Client: What is the starting design, and how does it sit on its target?

The target is gliding motility protein GldC, from bacteria: MKQSEIKFTVSLDEEKVPVKLEWEASDSGMEGTKVCNATLLTIWDPNENTTLRIDLWTKDMLVDDMKRFFYENFFTLADTYQRATNDVELSSEIKKFATEFGKKAGILESTKL

The binder is an antibody Fv, numbered sequentially along each chain: VH: QVQLQESGPGLVAPSQSLSITCTVSGFFLIFYAVNWVRQPPGKGLEWLGMIDSFGDTGYNSALKSRLSISKDNSKSQVFLKMNSLHTDDTARYYCARGHPDSLDYWGQGTTLTVSS VL: DIVLTQSPASLSASVGETVTITCRASGNAYGGVAWYQQKQGKSPQLLVYYTDVLADGVPSRFSGSGSGTQYSLKINSLQPDDFGSYYCQHLIYGYSTFGGGTKLEIK

Computed backbone of the complex, before any changes:
Amino acid sequence: MKQSEIKFTVSLDEEKVPVKLEWEASDSGMEGTKVCNATLLTIWDPNENTTLRIDLWTKDMLVDDMKRFFYENFFTLADTYQRATNDVELSSEIKKFATEFGKKAGILESTKL
Amino acid sequence: QVQLQESGPGLVAPSQSLSITCTVSGFFLIFYAVNWVRQPPGKGLEWLGMIDSFGDTGYNSALKSRLSISKDNSKSQVFLKMNSLHTDDTARYYCARGHPDSLDYWGQGTTLTVSS
Amino acid sequence: DIVLTQSPASLSASVGETVTITCRASGNAYGGVAWYQQKQGKSPQLLVYYTDVLADGVPSRFSGSGSGTQYSLKINSLQPDDFGSYYCQHLIYGYSTFGGGTKLEIK
Repeated sequence: MKQSEIKFTVSLDEEKVPVKLEWEASDSGMEGTKVCNATLLTIWDPNENTTLRIDLWTKDMLVDDMKRFFYENFFTLADTYQRATNDVELSSEIKKFATEFGKKAGILESTKL
Repeated sequence: QVQLQESGPGLVAPSQSLSITCTVSGFFLIFYAVNWVRQPPGKGLEWLGMIDSFGDTGYNSALKSRLSISKDNSKSQVFLKMNSLHTDDTARYYCARGHPDSLDYWGQGTTLTVSS
Repeated sequence: DIVLTQSPASLSASVGETVTITCRASGNAYGGVAWYQQKQGKSPQLLVYYTDVLADGVPSRFSGSGSGTQYSLKINSLQPDDFGSYYCQHLIYGYSTFGGGTKLEIK
């Protein structure tokens, strides 16, 4: 059995506000730890049959970066959903919403004439 | 800066096997899919297959029996293997990075000629 | 598997004209259509993805449209640098196909 690790380290200021997030993953091609400004961790708990979530972001996470982060998450969730379920139609509906979100949030450009 | 570069044998005899390596930089394979596309001389683009960030693959159904795509995340390399080559497999072979419903970065391609 | 029928196969036009290239899918593509430009001797470059979203750095005179089985790329006010080949692509997770291509030549 092989094991891989994903580690997050959260640095807090005196008011316990996140000021730095660091992460590392084994078997990734990465050397050492990397800094990030946001992460959304979601966990399926099989005992309670529910989703647990840990949302972390630092003072350095800009509002516009957060908008793009959500936009990209919607696309990634759609692909994961299709891979797990083979449901192309609903995955495509999520991507349609993601594109509309990106346009309305001002991070995409559309040239519909 | 995102880059992809293909390297392969250039010339191969019929019935032998092809092995092409795509070396990537500026991104990590644990986060992105990589696709293979070929283009015969003077003809259009043909999708061959892909490998996603988790190592799952998809193939062109007409070629599936002859294709194998694999990767090594730590070396930033993606491998295309094709068996039982025929002269019709003569083409320029590209690897390209998958981004939501598109191929946003392409290598410059490497030419394979299948000839005696 | 979805088949893309791209038309026309070739097109001659003058600088300043507006042209439209079409891509018909054999089944619902769910908006998952991208467009590429390929100049002779060069790799393809992404122009438009997910029907009508411009890739970074692409001039706004390029535009995509469509739904269901019918998709189009429109090029307004052709420039000398726009001549080359154009391809549509349908991409969903785990599968992709290309249209047959359109050669756009100067008249």

Consultant: The light-chain loops and heavy-chain CDR-H3 lie on a largely helical face, including the target's F75, V88, S92 and K95. CDR-H2 meets target R83, and CDR-H1 reaches W23 and a nearby loop. Every structure and outcome here comes from computation, not from an experiment.

Client: What happens with heavy-chain P100L and light-chain G32A/Y50W?

Consultant: P100 rests on target F75, and G32 has no steady contact. Y50 hydrogen-bonds to the target's S92 backbone and lies against K95, K96 and T99. Predicted affinity increases, making this the best design so far. L100 adds target E72, W50 gives up the hydrogen bond but reaches F75, and A32 stays clear. Fuller nonpolar coverage of F75 probably helps, though no edit is isolated.

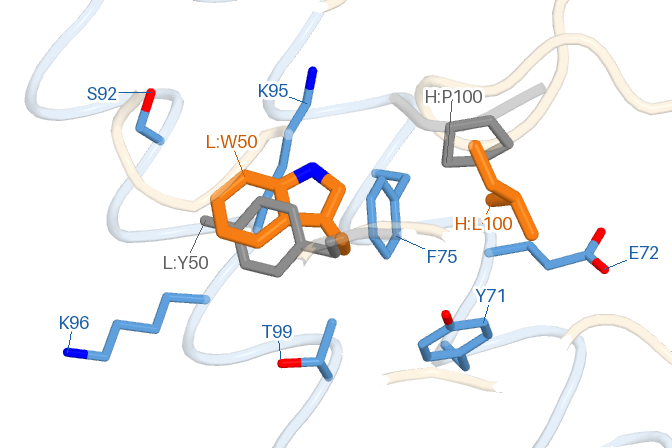
Light-chain Y50W and heavy-chain P100L near target E72, F75 and K95, with old side chains gray, new ones orange and target residues blue. Only one of the repeated predictions is pictured each time, with dashes for its possible hydrogen bonds; the text counts only contacts that most of the models share.

Client: And heavy-chain D56E/L100Y with light-chain W50G?

Consultant: D56 forms a salt bridge with target R83, while L100 and W50 share F75. The trial ranks lower. E56 touches R83 without the bridge, Y100 hydrogen-bonds to E72, and G50 loses the tryptophan's contacts. Light-chain Y49 also loses a hydrogen bond to target Y71. Removing the large ring is a plausible cause, but all three edits may contribute.

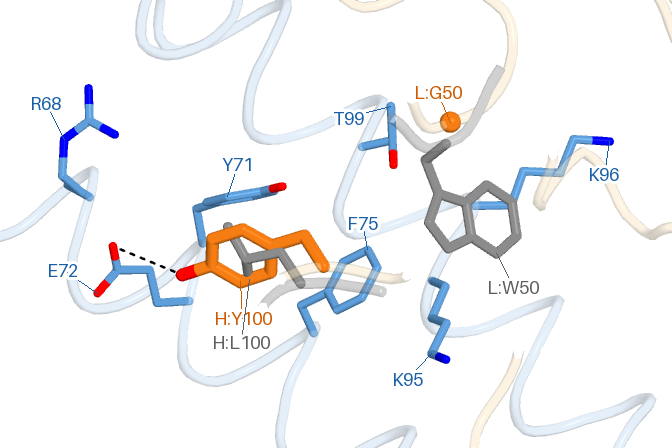
Heavy-chain L100Y and light-chain W50G near target E72, F75 and K95.

Client: What about light-chain G31D alone?

Consultant: G31 makes no lasting target contact. The edit is predicted to be harmless but is not kept. D31 touches target K96 without forming a salt bridge, and light-chain W50 slips off T99, so gain and loss may cancel.

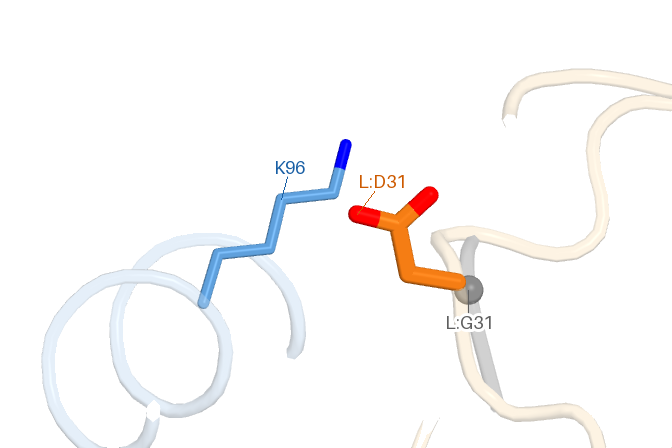
Light-chain G31D beside target K96.

Client: How do heavy-chain F31Y/H99G and light-chain Y93P fare?

Consultant: F31 sits on target W23, and H99 grazes E72. Y93 lies against D79 and R83, hydrogen-bonding to R83 and, through backbone, to Q82. Predicted affinity decreases sharply. Y31 only brushes the target, G99 has no steady contact, and P93 retains just D79. Proline restricts a backbone and glycine loosens it, so either might distort its loop.

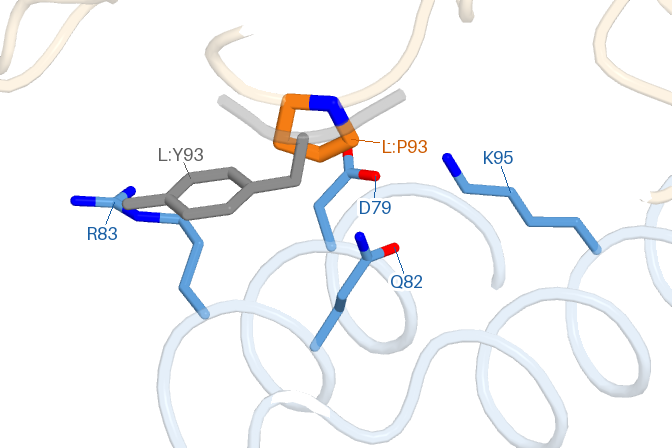
Light-chain Y93P near target D79, Q82 and R83.

Client: Suppose the edit is light-chain D52N?

Consultant: D52 makes a salt bridge with target K103. The ranking holds about level, and the aspartate stays. N52 hydrogen-bonds to the same lysine, suggesting that a neutral polar partner suffices.

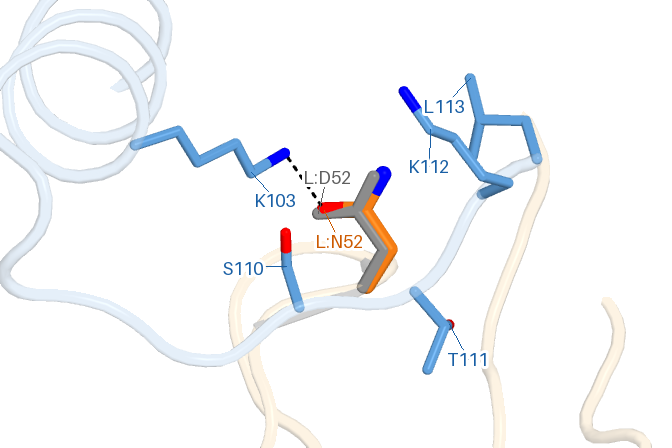
Light-chain D52N near target K103 and T111.

Client: And heavy-chain L100N?

Consultant: L100 lies against target E72 and F75. The calculation disfavors this edit. N100 keeps F75 but loses E72, and a polar amide is probably a poorer neighbor for the aromatic ring than leucine.

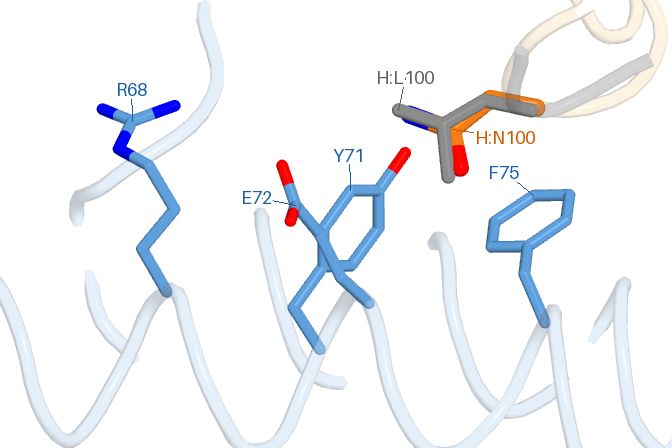
Heavy-chain L100N near target E72 and F75.

Client: What of heavy-chain F54I with light-chain L54G/Y93H?

Consultant: F54 and Y93 both meet target R83, and Y93 also holds D79 and Q82. L54 touches T111 and pairs backbones with E109. Predicted affinity is about unchanged, and nothing is carried forward. I54 and H93 still reach R83, while G54 barely meets the target. Light-chain D52 gains target K112, but the contacts do not clearly explain why the losses cost so little.

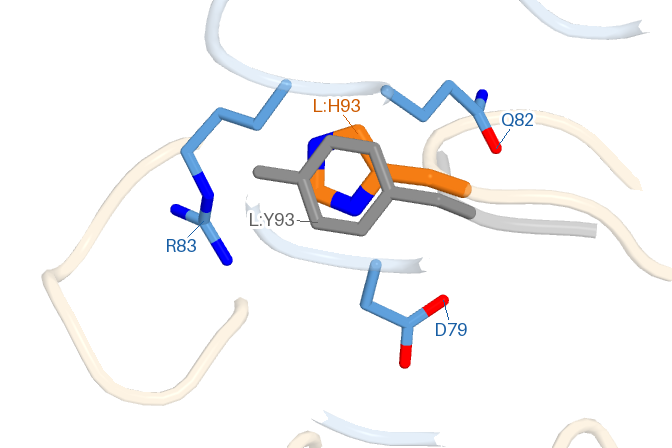
Light-chain Y93H near target D79, Q82 and R83.

Client: How about heavy-chain F31Y/F54L/D56L?

Consultant: F31 contacts target W23, F54 leans on R83, and D56 pairs with that arginine's charge. The set is predicted to be harmless, leaving the best design so far in place. Y31 and L54 only skim their partners, and L56 touches R83 without a salt bridge. That bridge seems dispensable, although heavy-chain I30 and L100 gain contacts with target M30 and Y71 that could compensate.

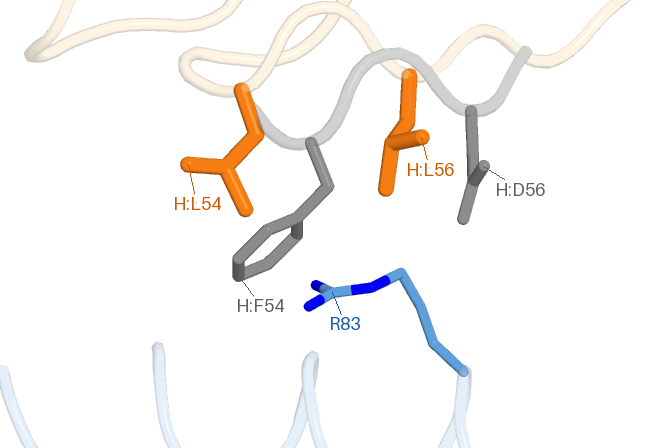
Heavy-chain D56L and F54L beside target R83.

Client: What comes of heavy-chain I30H with light-chain W50N/I92A?

Consultant: I30 touches target S28, I92 touches V88, and W50 spans F75, S92, K95, K96 and T99. This design ranks lower. H30 keeps S28, but A92 loses V88 and N50 holds only F75. Hydrogen bonds to target Y71 and Q82 also disappear. Shrinking the light-chain side chains likely leaves too much surface uncovered.

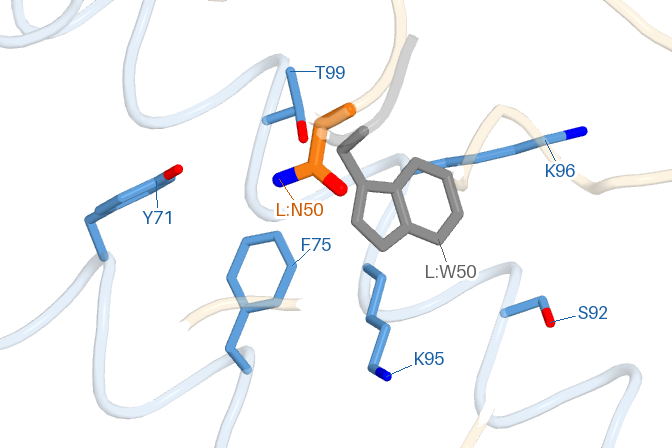
Light-chain W50N near target F75, S92, K95 and T99.

Client: And light-chain Y49L/V53G/D56E?

Consultant: Y49, a framework residue, hydrogen-bonds to target Y71. V53 sits against T99 and L108, and D56 grazes R68. Predicted affinity decreases. L49 has no hydroxyl for that bond, G53 hardly reaches L108, and E56 has no steady partner. Light-chain contacts with target V88 and Q82 also go. The first two edits are the likelier causes, since D56 touched so little.

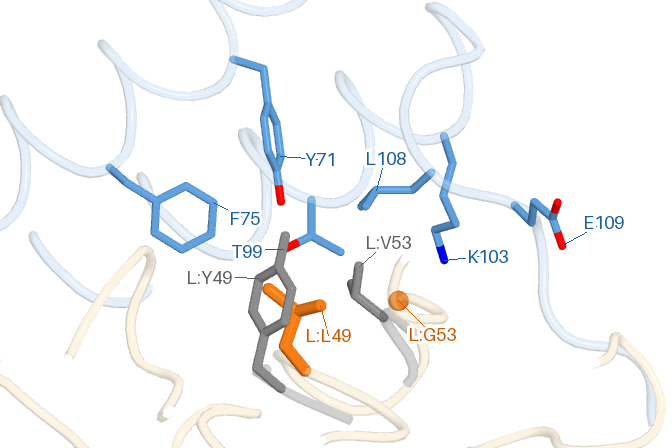
Light-chain V53G and Y49L near target Y71, T99 and L108.

Client: What does heavy-chain D101S do?

Consultant: D101 forms a salt bridge with target K95 and lies close to target D79. The calculation favors the edit, which joins the best design so far. S101 hydrogen-bonds to K95, while light-chain W50 loses K96. Serine probably relieves repulsion from D79 while still offering the lysine a polar partner.

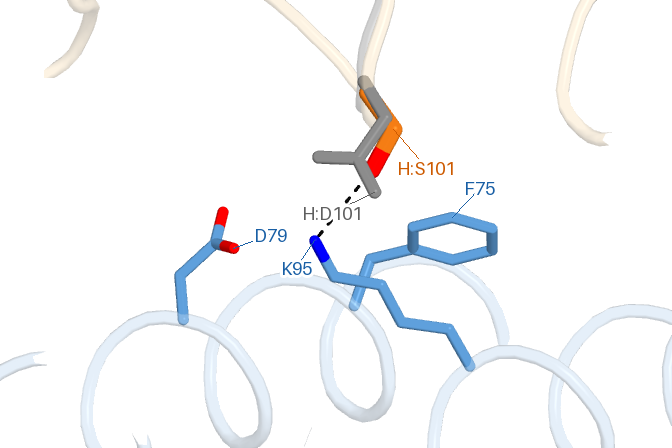
Heavy-chain D101S near target F75, D79 and K95.

Client: With that serine in place, what about heavy-chain L100Y alone?

Consultant: L100 still rests on target E72 and F75. The edit is predicted to be harmful. Y100 adds contact with Y71 and a hydrogen bond to E72, but light-chain V53 loses target T99. The larger ring may nudge the interface out of place, so extra contacts need not mean a better fit.

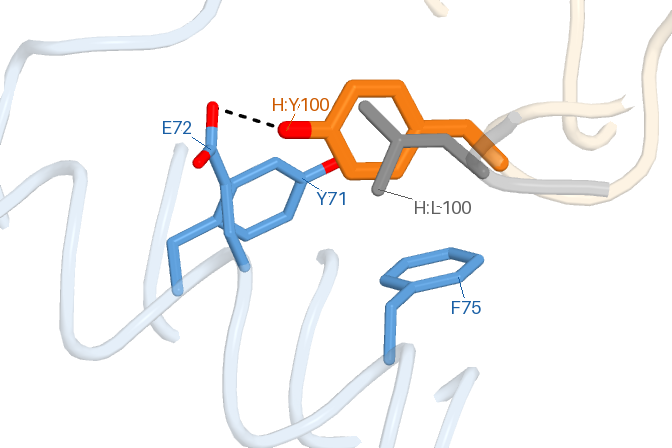
Heavy-chain L100Y near target Y71, E72 and F75.

Client: And light-chain G31D on this background?

Consultant: G31 still has no steady partner. The design ranks about the same, so glycine remains. D31 only brushes target K96, probably too loosely for their opposite charges to matter.

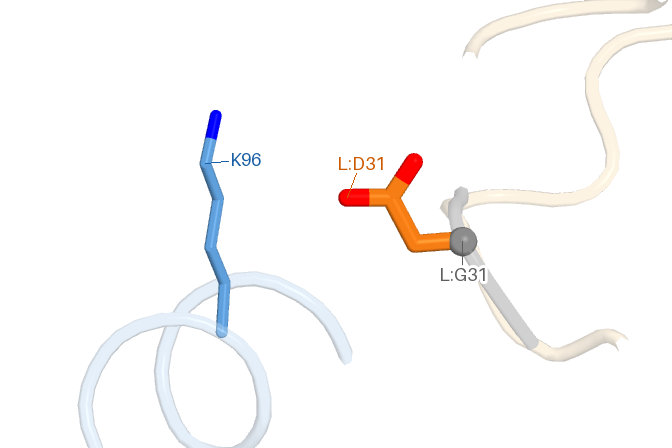
Light-chain G31D next to target K96.

Client: What about light-chain Y93H by itself?

Consultant: Y93 lies against target Q82 and R83, with a backbone hydrogen bond to Q82. Predicted affinity hardly moves, and tyrosine is retained. H93 keeps the bond but loses the packing, suggesting that the tyrosine ring is not essential.

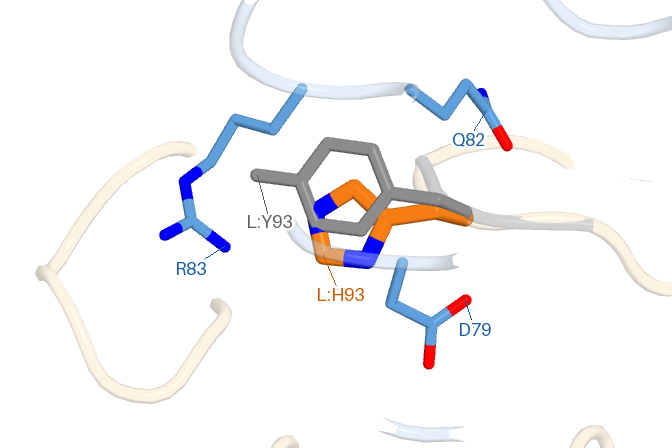
Light-chain Y93H beside target D79, Q82 and R83.

Client: How do heavy-chain L100M and light-chain D52N/V53D fare?

Consultant: L100 covers target E72 and F75, D52 pairs with K103, and V53 touches T99 and L108. The calculation disfavors the combination. M100 adds Y71, N52 switches to T111, and D53 hydrogen-bonds to Y71 and T99 but leaves L108. Light-chain L54 loses its backbone bond to target E109. D52N alone was tolerated earlier, so a charge beside nonpolar L108 is suspect, though methionine may contribute.

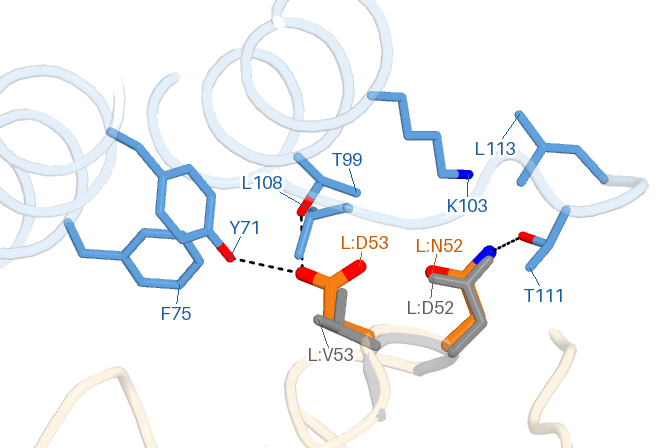
Light-chain V53D and D52N near target Y71, T99, K103 and L108.

Client: Which design is best overall?

Consultant: The one with heavy-chain P100L/D101S and light-chain G32A/Y50W. It ranks far higher than the start, with a confidently predicted interface.

Its sequences are: VH: QVQLQESGPGLVAPSQSLSITCTVSGFFLIFYAVNWVRQPPGKGLEWLGMIDSFGDTGYNSALKSRLSISKDNSKSQVFLKMNSLHTDDTARYYCARGHLSSLDYWGQGTTLTVSS VL: DIVLTQSPASLSASVGETVTITCRASGNAYGAVAWYQQKQGKSPQLLVYWTDVLADGVPSRFSGSGSGTQYSLKINSLQPDDFGSYYCQHLIYGYSTFGGGTKLEIK

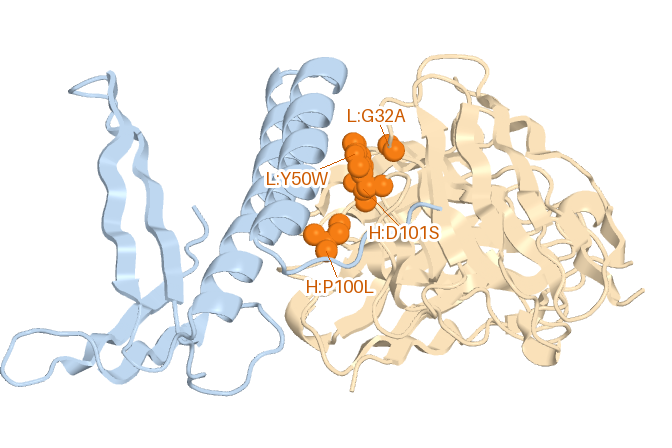
The whole final complex, with the target pale blue, the binder pale orange and side chains that differ from the start as orange spheres.

Client: So what does this target want from a binder?

Consultant: The predictions favor nonpolar coverage around target F75, with leucine at heavy-chain 100 and tryptophan at light-chain 50 extending toward K95 and T99. At heavy-chain 101, between target K95 and D79, they prefer a small neutral hydrogen-bonding residue to an acid. Combined edits also support keeping light-chain Y49 for target Y71, V53 for L108 and I92 for V88. Light-chain 31 and 52 and heavy-chain 54 and 56 look more tolerant.

They disfavor asparagine or tyrosine at heavy-chain 100. Less certainly, they argue against small residues at light-chain 50, glycine or aspartate at light-chain 53, and combining heavy-chain H99G with light-chain Y93P.